Scientist: What surface does the binder cover on this SPOR domain-containing protein from Weeksellaceae?

Colleague: A patch of strands bearing valine and isoleucine side chains, bordered by loops and a helix that supply lysines and arginines. Every structure here, and every gain, loss or tie, is estimated by computation rather than measured.

Scientist: The target sequence is MKKTEKSDYTASSNTTNSNKNLSNAEICRKNPRILGYKIQLVIVKSKAEADEVAQYFRRRFPYIKVQLDASLRPNYKVLAGSYFTKEAAASDLRNIRGYFKSAIPVKYMIFCTDAL

The starting minibinder, 76 residues long, is QSELEELIENFRRFVRKKGLKKAEEALDVFEEYVRDAGFSEEVLEAVEHQLDFFIDKNSEEYKVFKEFLKKARKLQ

Backbone model:
């Protein structure tokens, strides 16, 4: 019977990925708010428009949370999901772009547990 | 001051002089996208898709903002 335990090591190629990985749950216990990512769907001029977009989005993606954010300008950003990294958002972003071709990932302070 | 900032300032002056309010609003959206995600082809495409969704393609505002986006794209 052949042992492949040494050939299963990826330590030299993955020292940046696996050596000190805290679980995401451990990260969130220590850091309830983190700088992560959300998917920005659109930027609209009024709350009424933002509410319509959010309702449309919820019908298509009921398992992805939507949030409104008012900024200095434009008036309202409609944001979807919470992700630790851009790569974590990639699958949802592809699906969302089927309905919102303007969708892009943006850095955003998120509730850490929302990204679990 | 960057070439993009100059292009934005010149376009804002132009659309204000012409009274093209929706084009100025589109410019504000563009600036916010750039602030949030950086200046890139991805952002230019995102803004263009939003423009196509919210502004009448036959309007003067649509035409002048599309010209602005073409100029911005050349700065990359």

How does it sit?

Colleague: Its second helix lies against target Ile43, Pro74 and Lys77. Its third runs past target Val42 through Val44, Ser102 and Ile104.

Scientist: What does the binder change p.Glu31Ala do?

Colleague: It scores about level with the starting design, which remains the incumbent, our best so far. Neither side chain at this second-helix position keeps steady contact with the target, so probably little is at stake.

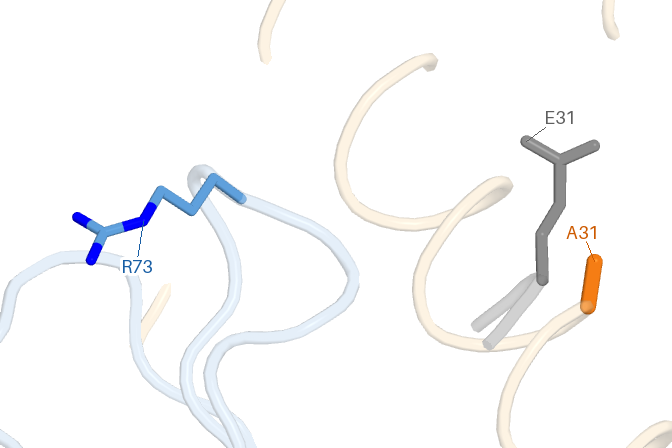
Close-up of p.Glu31Ala with target Arg73, showing the old side chain in gray, the new in orange and target residues in blue. Dashes in these pictures mark polar contacts in a single prediction; some don't hold up in repeat predictions, and the text doesn't count them.

Scientist: And p.Val43Thr, in the third helix?

Colleague: That scores far above the incumbent and replaces it. Valine packs against target Ile104, whereas the similarly sized but polar threonine only grazes it. Elsewhere, binder Ala37 now meets Ile104, and binder Glu25 forms a salt bridge with target Lys45. The benefit may come from that resettling.

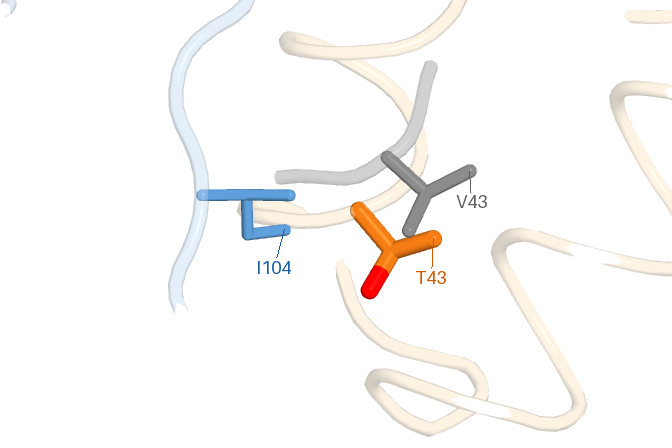
The p.Val43Thr change beside target Ile104.

Scientist: What about p.Gln50Ala, on the same helix?

Colleague: It scores far below the incumbent. Glutamine rests on target Val42 and Ile43 and hydrogen-bonds to the Ile43 backbone. Alanine merely brushes target Ser102 and has no side-chain group for that bond, so it likely removes an anchor.

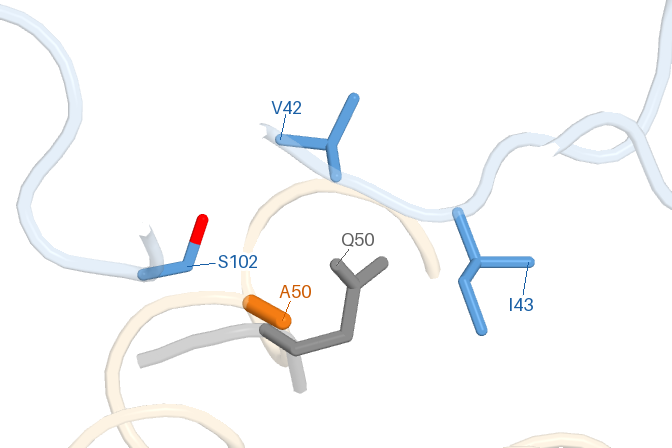
The p.Gln50Ala change with target Val42, Ile43 and Ser102.

Scientist: How does p.Glu42Trp fare?

Colleague: Far below the incumbent. This third-helix glutamate forms salt bridges with target Lys86 and Arg97 and leans on Ile104. With tryptophan, no reliable binding arrangement emerges. Losing the negative charge beside those basic residues is a plausible cause, and bulk may contribute.

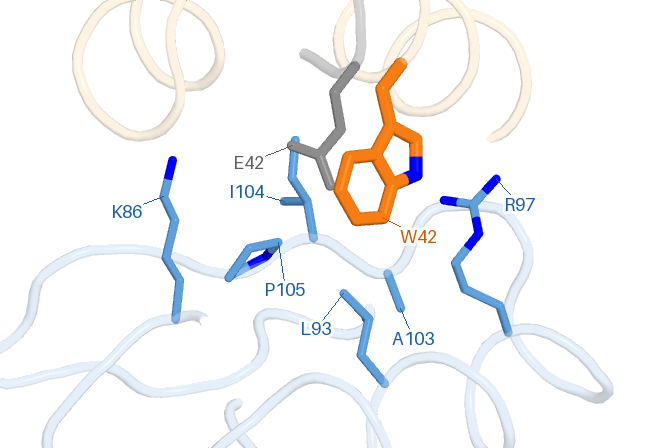
The p.Glu42Trp change near target Lys86, Arg97 and Ile104.

Scientist: Suppose we take p.Gln50Asn.

Colleague: It scores above the incumbent and is carried forward. Asparagine retains the hydrogen bond to the target's Ile43 backbone and still packs against that residue, while binder Phe53 gains contact with target Val44. An amide one carbon shorter may let the helix settle closer to the strand.

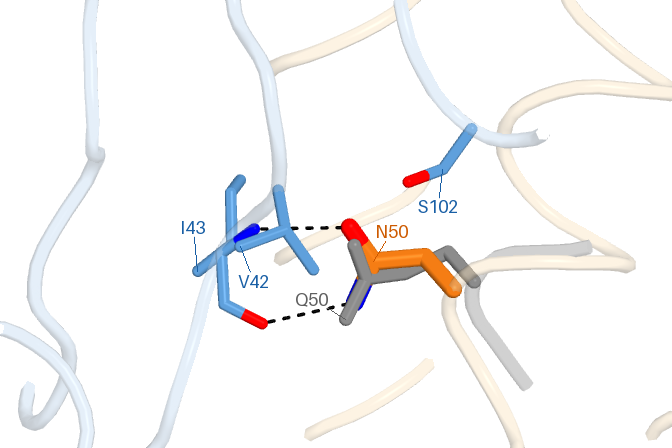
The p.Gln50Asn change with target Val42, Ile43 and Ser102.

Scientist: What happens with p.Ala46Asp?

Colleague: The design scores far below the incumbent. Alanine, on the third helix, nestles against target Ser102 and Ile104, but the aspartate variant cannot be placed with confidence. The spot may be too tight for a larger group, especially a charged one that needs water around it.

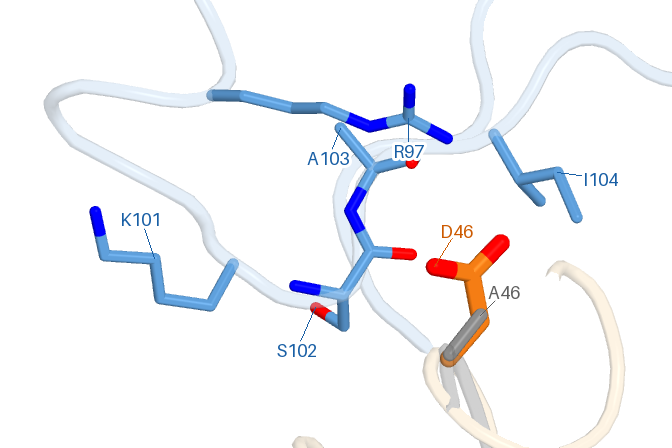
The p.Ala46Asp variant overlaid on the earlier design's pose, by target Ser102 and Ile104.

Scientist: And p.Ala46Thr?

Colleague: This also scores far below the incumbent. Alanine's fit against target Ser102 and Ile104 gives way to an uncertain pose. Threonine is neutral, so charge alone cannot account for both results.

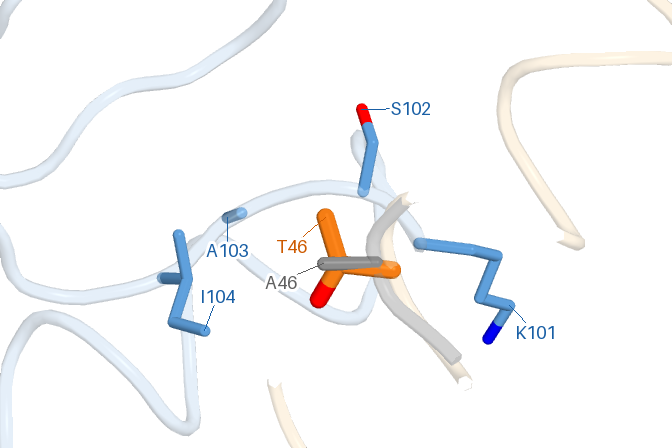
The p.Ala46Thr variant superimposed on the earlier pose, with target Ser102 and Ile104.

Scientist: Further along that helix, what does p.Phe53Asp give?

Colleague: A design scoring far below the incumbent. The phenylalanine ring covers target Val42 and Val44, and with aspartate there is no dependable pose. A small charged group is presumably a poor partner for two nonpolar side chains.

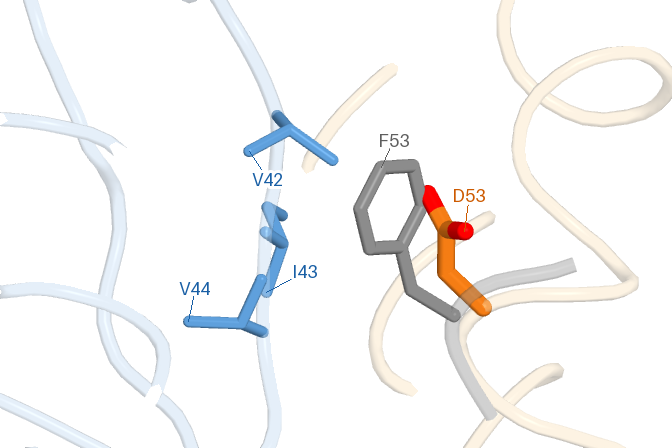
The p.Phe53Asp variant laid onto the earlier pose, with target Val42, Ile43 and Val44.

Scientist: How about p.Ala46Val?

Colleague: It scores far below the incumbent, and its placement is unresolved. Valine is nonpolar, like the alanine touching target Ser102 and Ile104, which points to size or shape as the difficulty.

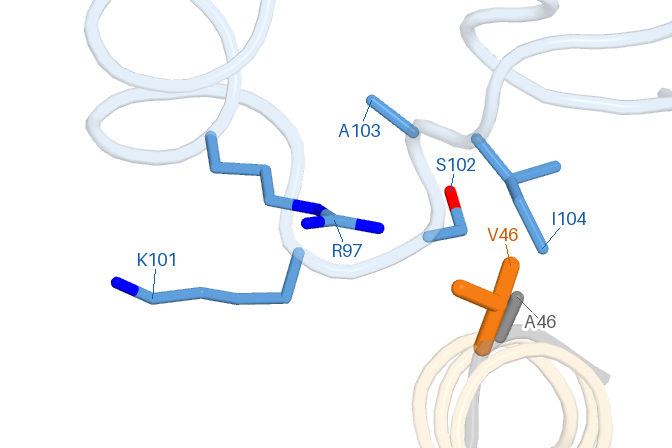
The p.Ala46Val variant overlaid on the earlier pose, near target Ser102 and Ile104.

Scientist: Where does p.Ala46Gln land?

Colleague: Far below the incumbent. Glutamine touches target Ser102 and Ile104 as alanine does, but the binder shifts. Binder Tyr33 leaves target Ile43, and binder Asp36 loses both its salt bridge to target Lys77 and its backbone hydrogen bond with Lys107. Making room here seems to cost contacts on the neighboring helix.

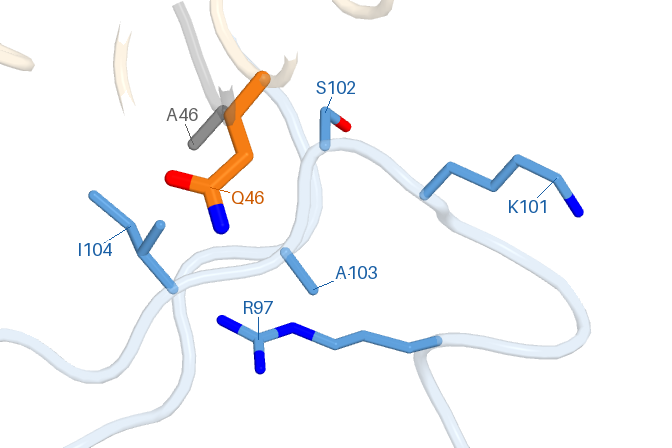
The p.Ala46Gln change with target Ser102 and Ile104.

Scientist: And the trial of p.Ala46Met?

Colleague: Methionine scores far below the incumbent too. No trustworthy pose replaces alanine's packing on target Ser102 and Ile104. Even a flexible, unbranched, nonpolar chain appears to need too much room.

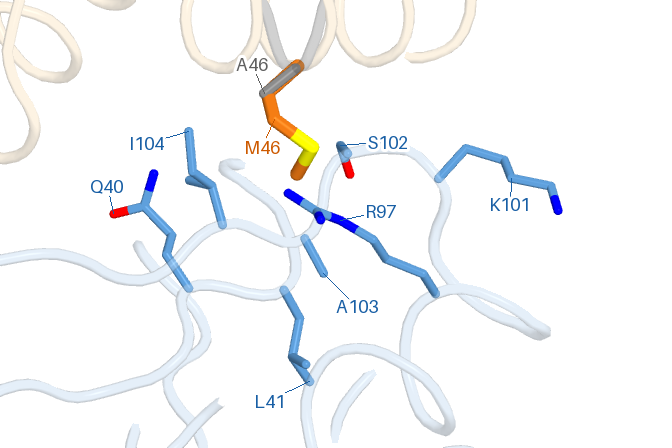
The p.Ala46Met variant superimposed on the earlier pose, beside target Ser102 and Ile104.

Scientist: One helical turn away, what does p.His49Phe do?

Colleague: It scores below the incumbent. Both rings lie against target Lys101 and Ser102, but with phenylalanine, binder Asn50 stops packing on target Ile43 and binder Phe53 loses target Val44. The larger, nonpolar ring may nudge the helix away from that strand.

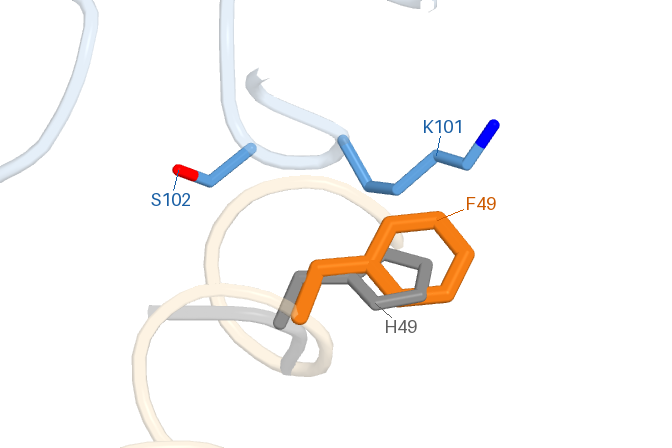
The p.His49Phe change with target Lys101 and Ser102.

Scientist: What comes of p.Asn50Glu?

Colleague: The variant scores far below the incumbent. Asparagine packs on target Ile43 and hydrogen-bonds to its backbone, while glutamate leaves the pose in doubt. Glutamate is about the size of glutamine, which fits here, so the likely trouble is a charged group that cannot donate a hydrogen bond as an amide can.

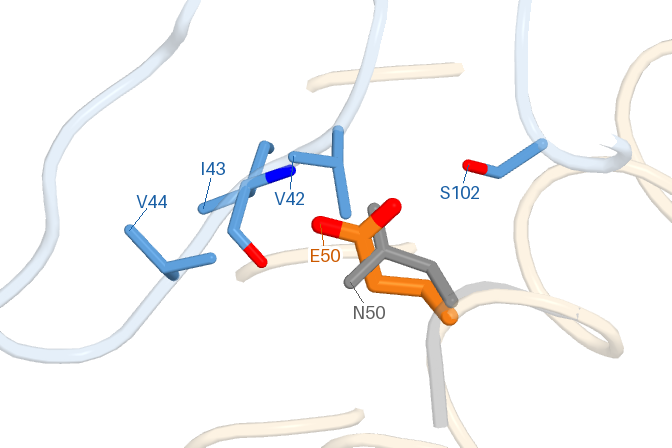
The p.Asn50Glu variant laid onto the earlier pose, with target Val42, Ile43 and Val44.

Scientist: What about p.Ala46Pro?

Colleague: Proline scores far below the incumbent, with no convincing pose. Besides altering the fit against target Ser102 and Ile104, it lacks the backbone NH that a helix uses for hydrogen bonding and may kink this one.

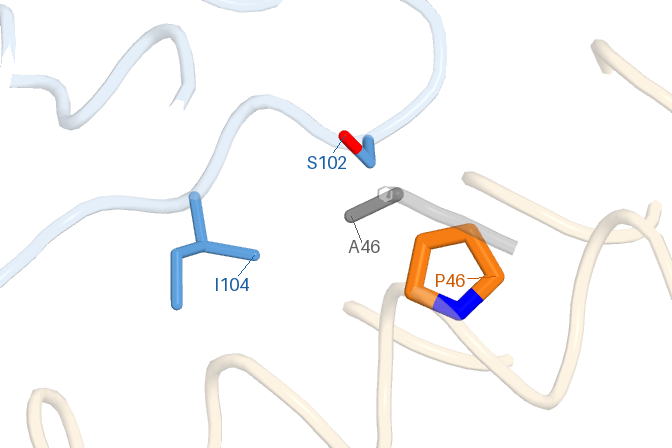
The p.Ala46Pro change beside target Ser102 and Ile104.

Scientist: How does p.His49Lys compare?

Colleague: It scores far below the incumbent. Histidine rests on target Lys101 and Ser102, whereas the lysine variant finds no clear placement. A positive charge beside Lys101 could be repelled, and a flexible chain may not substitute for a compact ring.

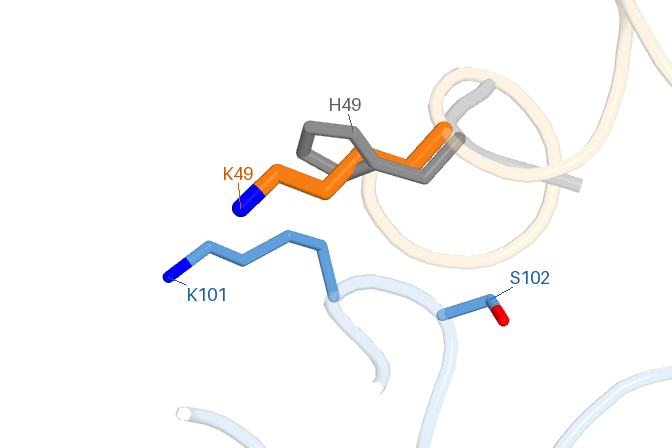
The p.His49Lys variant overlaid on the earlier pose, with target Lys101 and Ser102.

Scientist: On the second helix, what does p.Glu32Asp do?

Colleague: It scores far below the incumbent. Glutamate packs against target Leu72 and Lys77 and forms a salt bridge with the lysine. Aspartate hardly reaches either, and binder Val29 loses target Ile43. Holding a charge so near the backbone, or aspartate's weaker preference for helices, may unsettle this stretch.

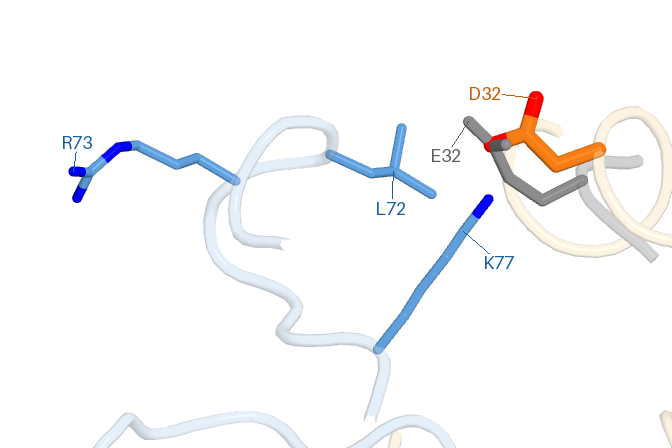
The p.Glu32Asp change with target Leu72, Arg73 and Lys77.

Scientist: And p.Glu32Ala?

Colleague: That scores above the incumbent and takes its place. Alanine keeps the packing on target Leu72 and gives up Lys77. The salt bridge therefore seems dispensable, and its loss alone cannot explain the aspartate result. A small, helix-favoring residue may sit more comfortably beside the leucine.

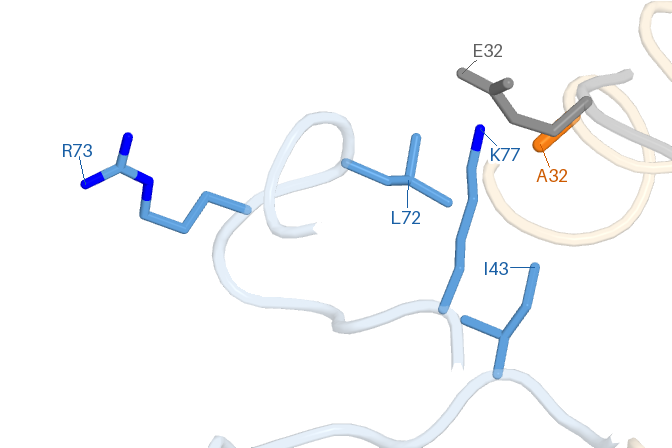
The p.Glu32Ala change with target Ile43, Leu72, Arg73 and Lys77.

Scientist: What does p.Glu42Lys do?

Colleague: It scores below the incumbent. Glutamate pairs with target Arg97 and packs on Ile104, while lysine loses the pairing and makes only glancing contact with Ile104. Together with the tryptophan trial, this suggests that the basic rim favors an acid here.

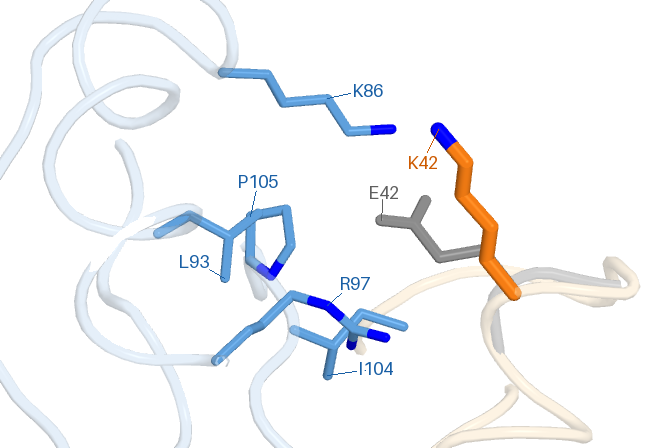
The p.Glu42Lys change near target Lys86, Arg97 and Ile104.

Scientist: Which design comes out best overall?

Colleague: The one carrying p.Glu32Ala + p.Val43Thr + p.Gln50Asn. It scores far above the starting design and has a confidently predicted interface, though whether it really binds is unknown.

Its sequence is QSELEELIENFRRFVRKKGLKKAEEALDVFEAYVRDAGFSEETLEAVEHNLDFFIDKNSEEYKVFKEFLKKARKLQ

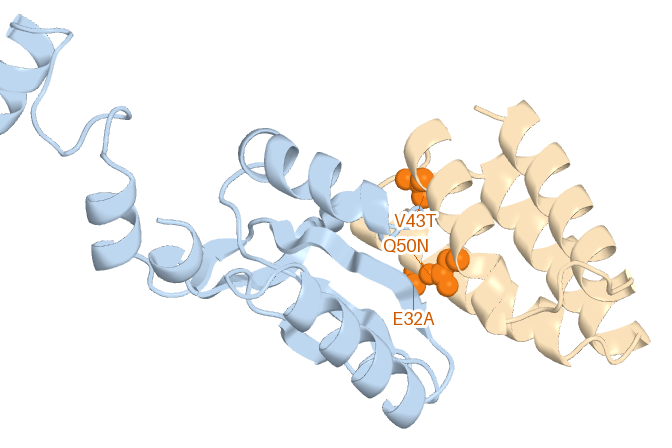
The whole final complex, with the target pale blue, the binder pale orange and side chains that differ from the start as orange spheres.

Scientist: So what does this target want from a binder?

Colleague: The predictions favor a close-fitting third helix. Binder position 46 wants alanine against target Ser102 and Ile104. Position 50 wants a neutral amide, preferably asparagine, bonded to the target's Ile43 backbone. Phenylalanine at 53 covers target Val42 and Val44, histidine at 49 suits target Lys101 and Ser102, and glutamate at 42 pairs with target Arg97. Threonine is preferred to valine at binder position 43.

On the second helix, alanine at 32 is favored beside target Leu72. Binder Val29, Tyr33 and Ala37, along with Phe54 on the third helix, add packing on target Ile43 or Ile104, and binder Asp36 pairs with target Lys77, though no trial changes those residues.

The predictions argue against larger side chains or proline at binder position 46, alanine or glutamate at 50, aspartate at 32 or 53, lysine or phenylalanine at 49, and tryptophan or lysine at 42.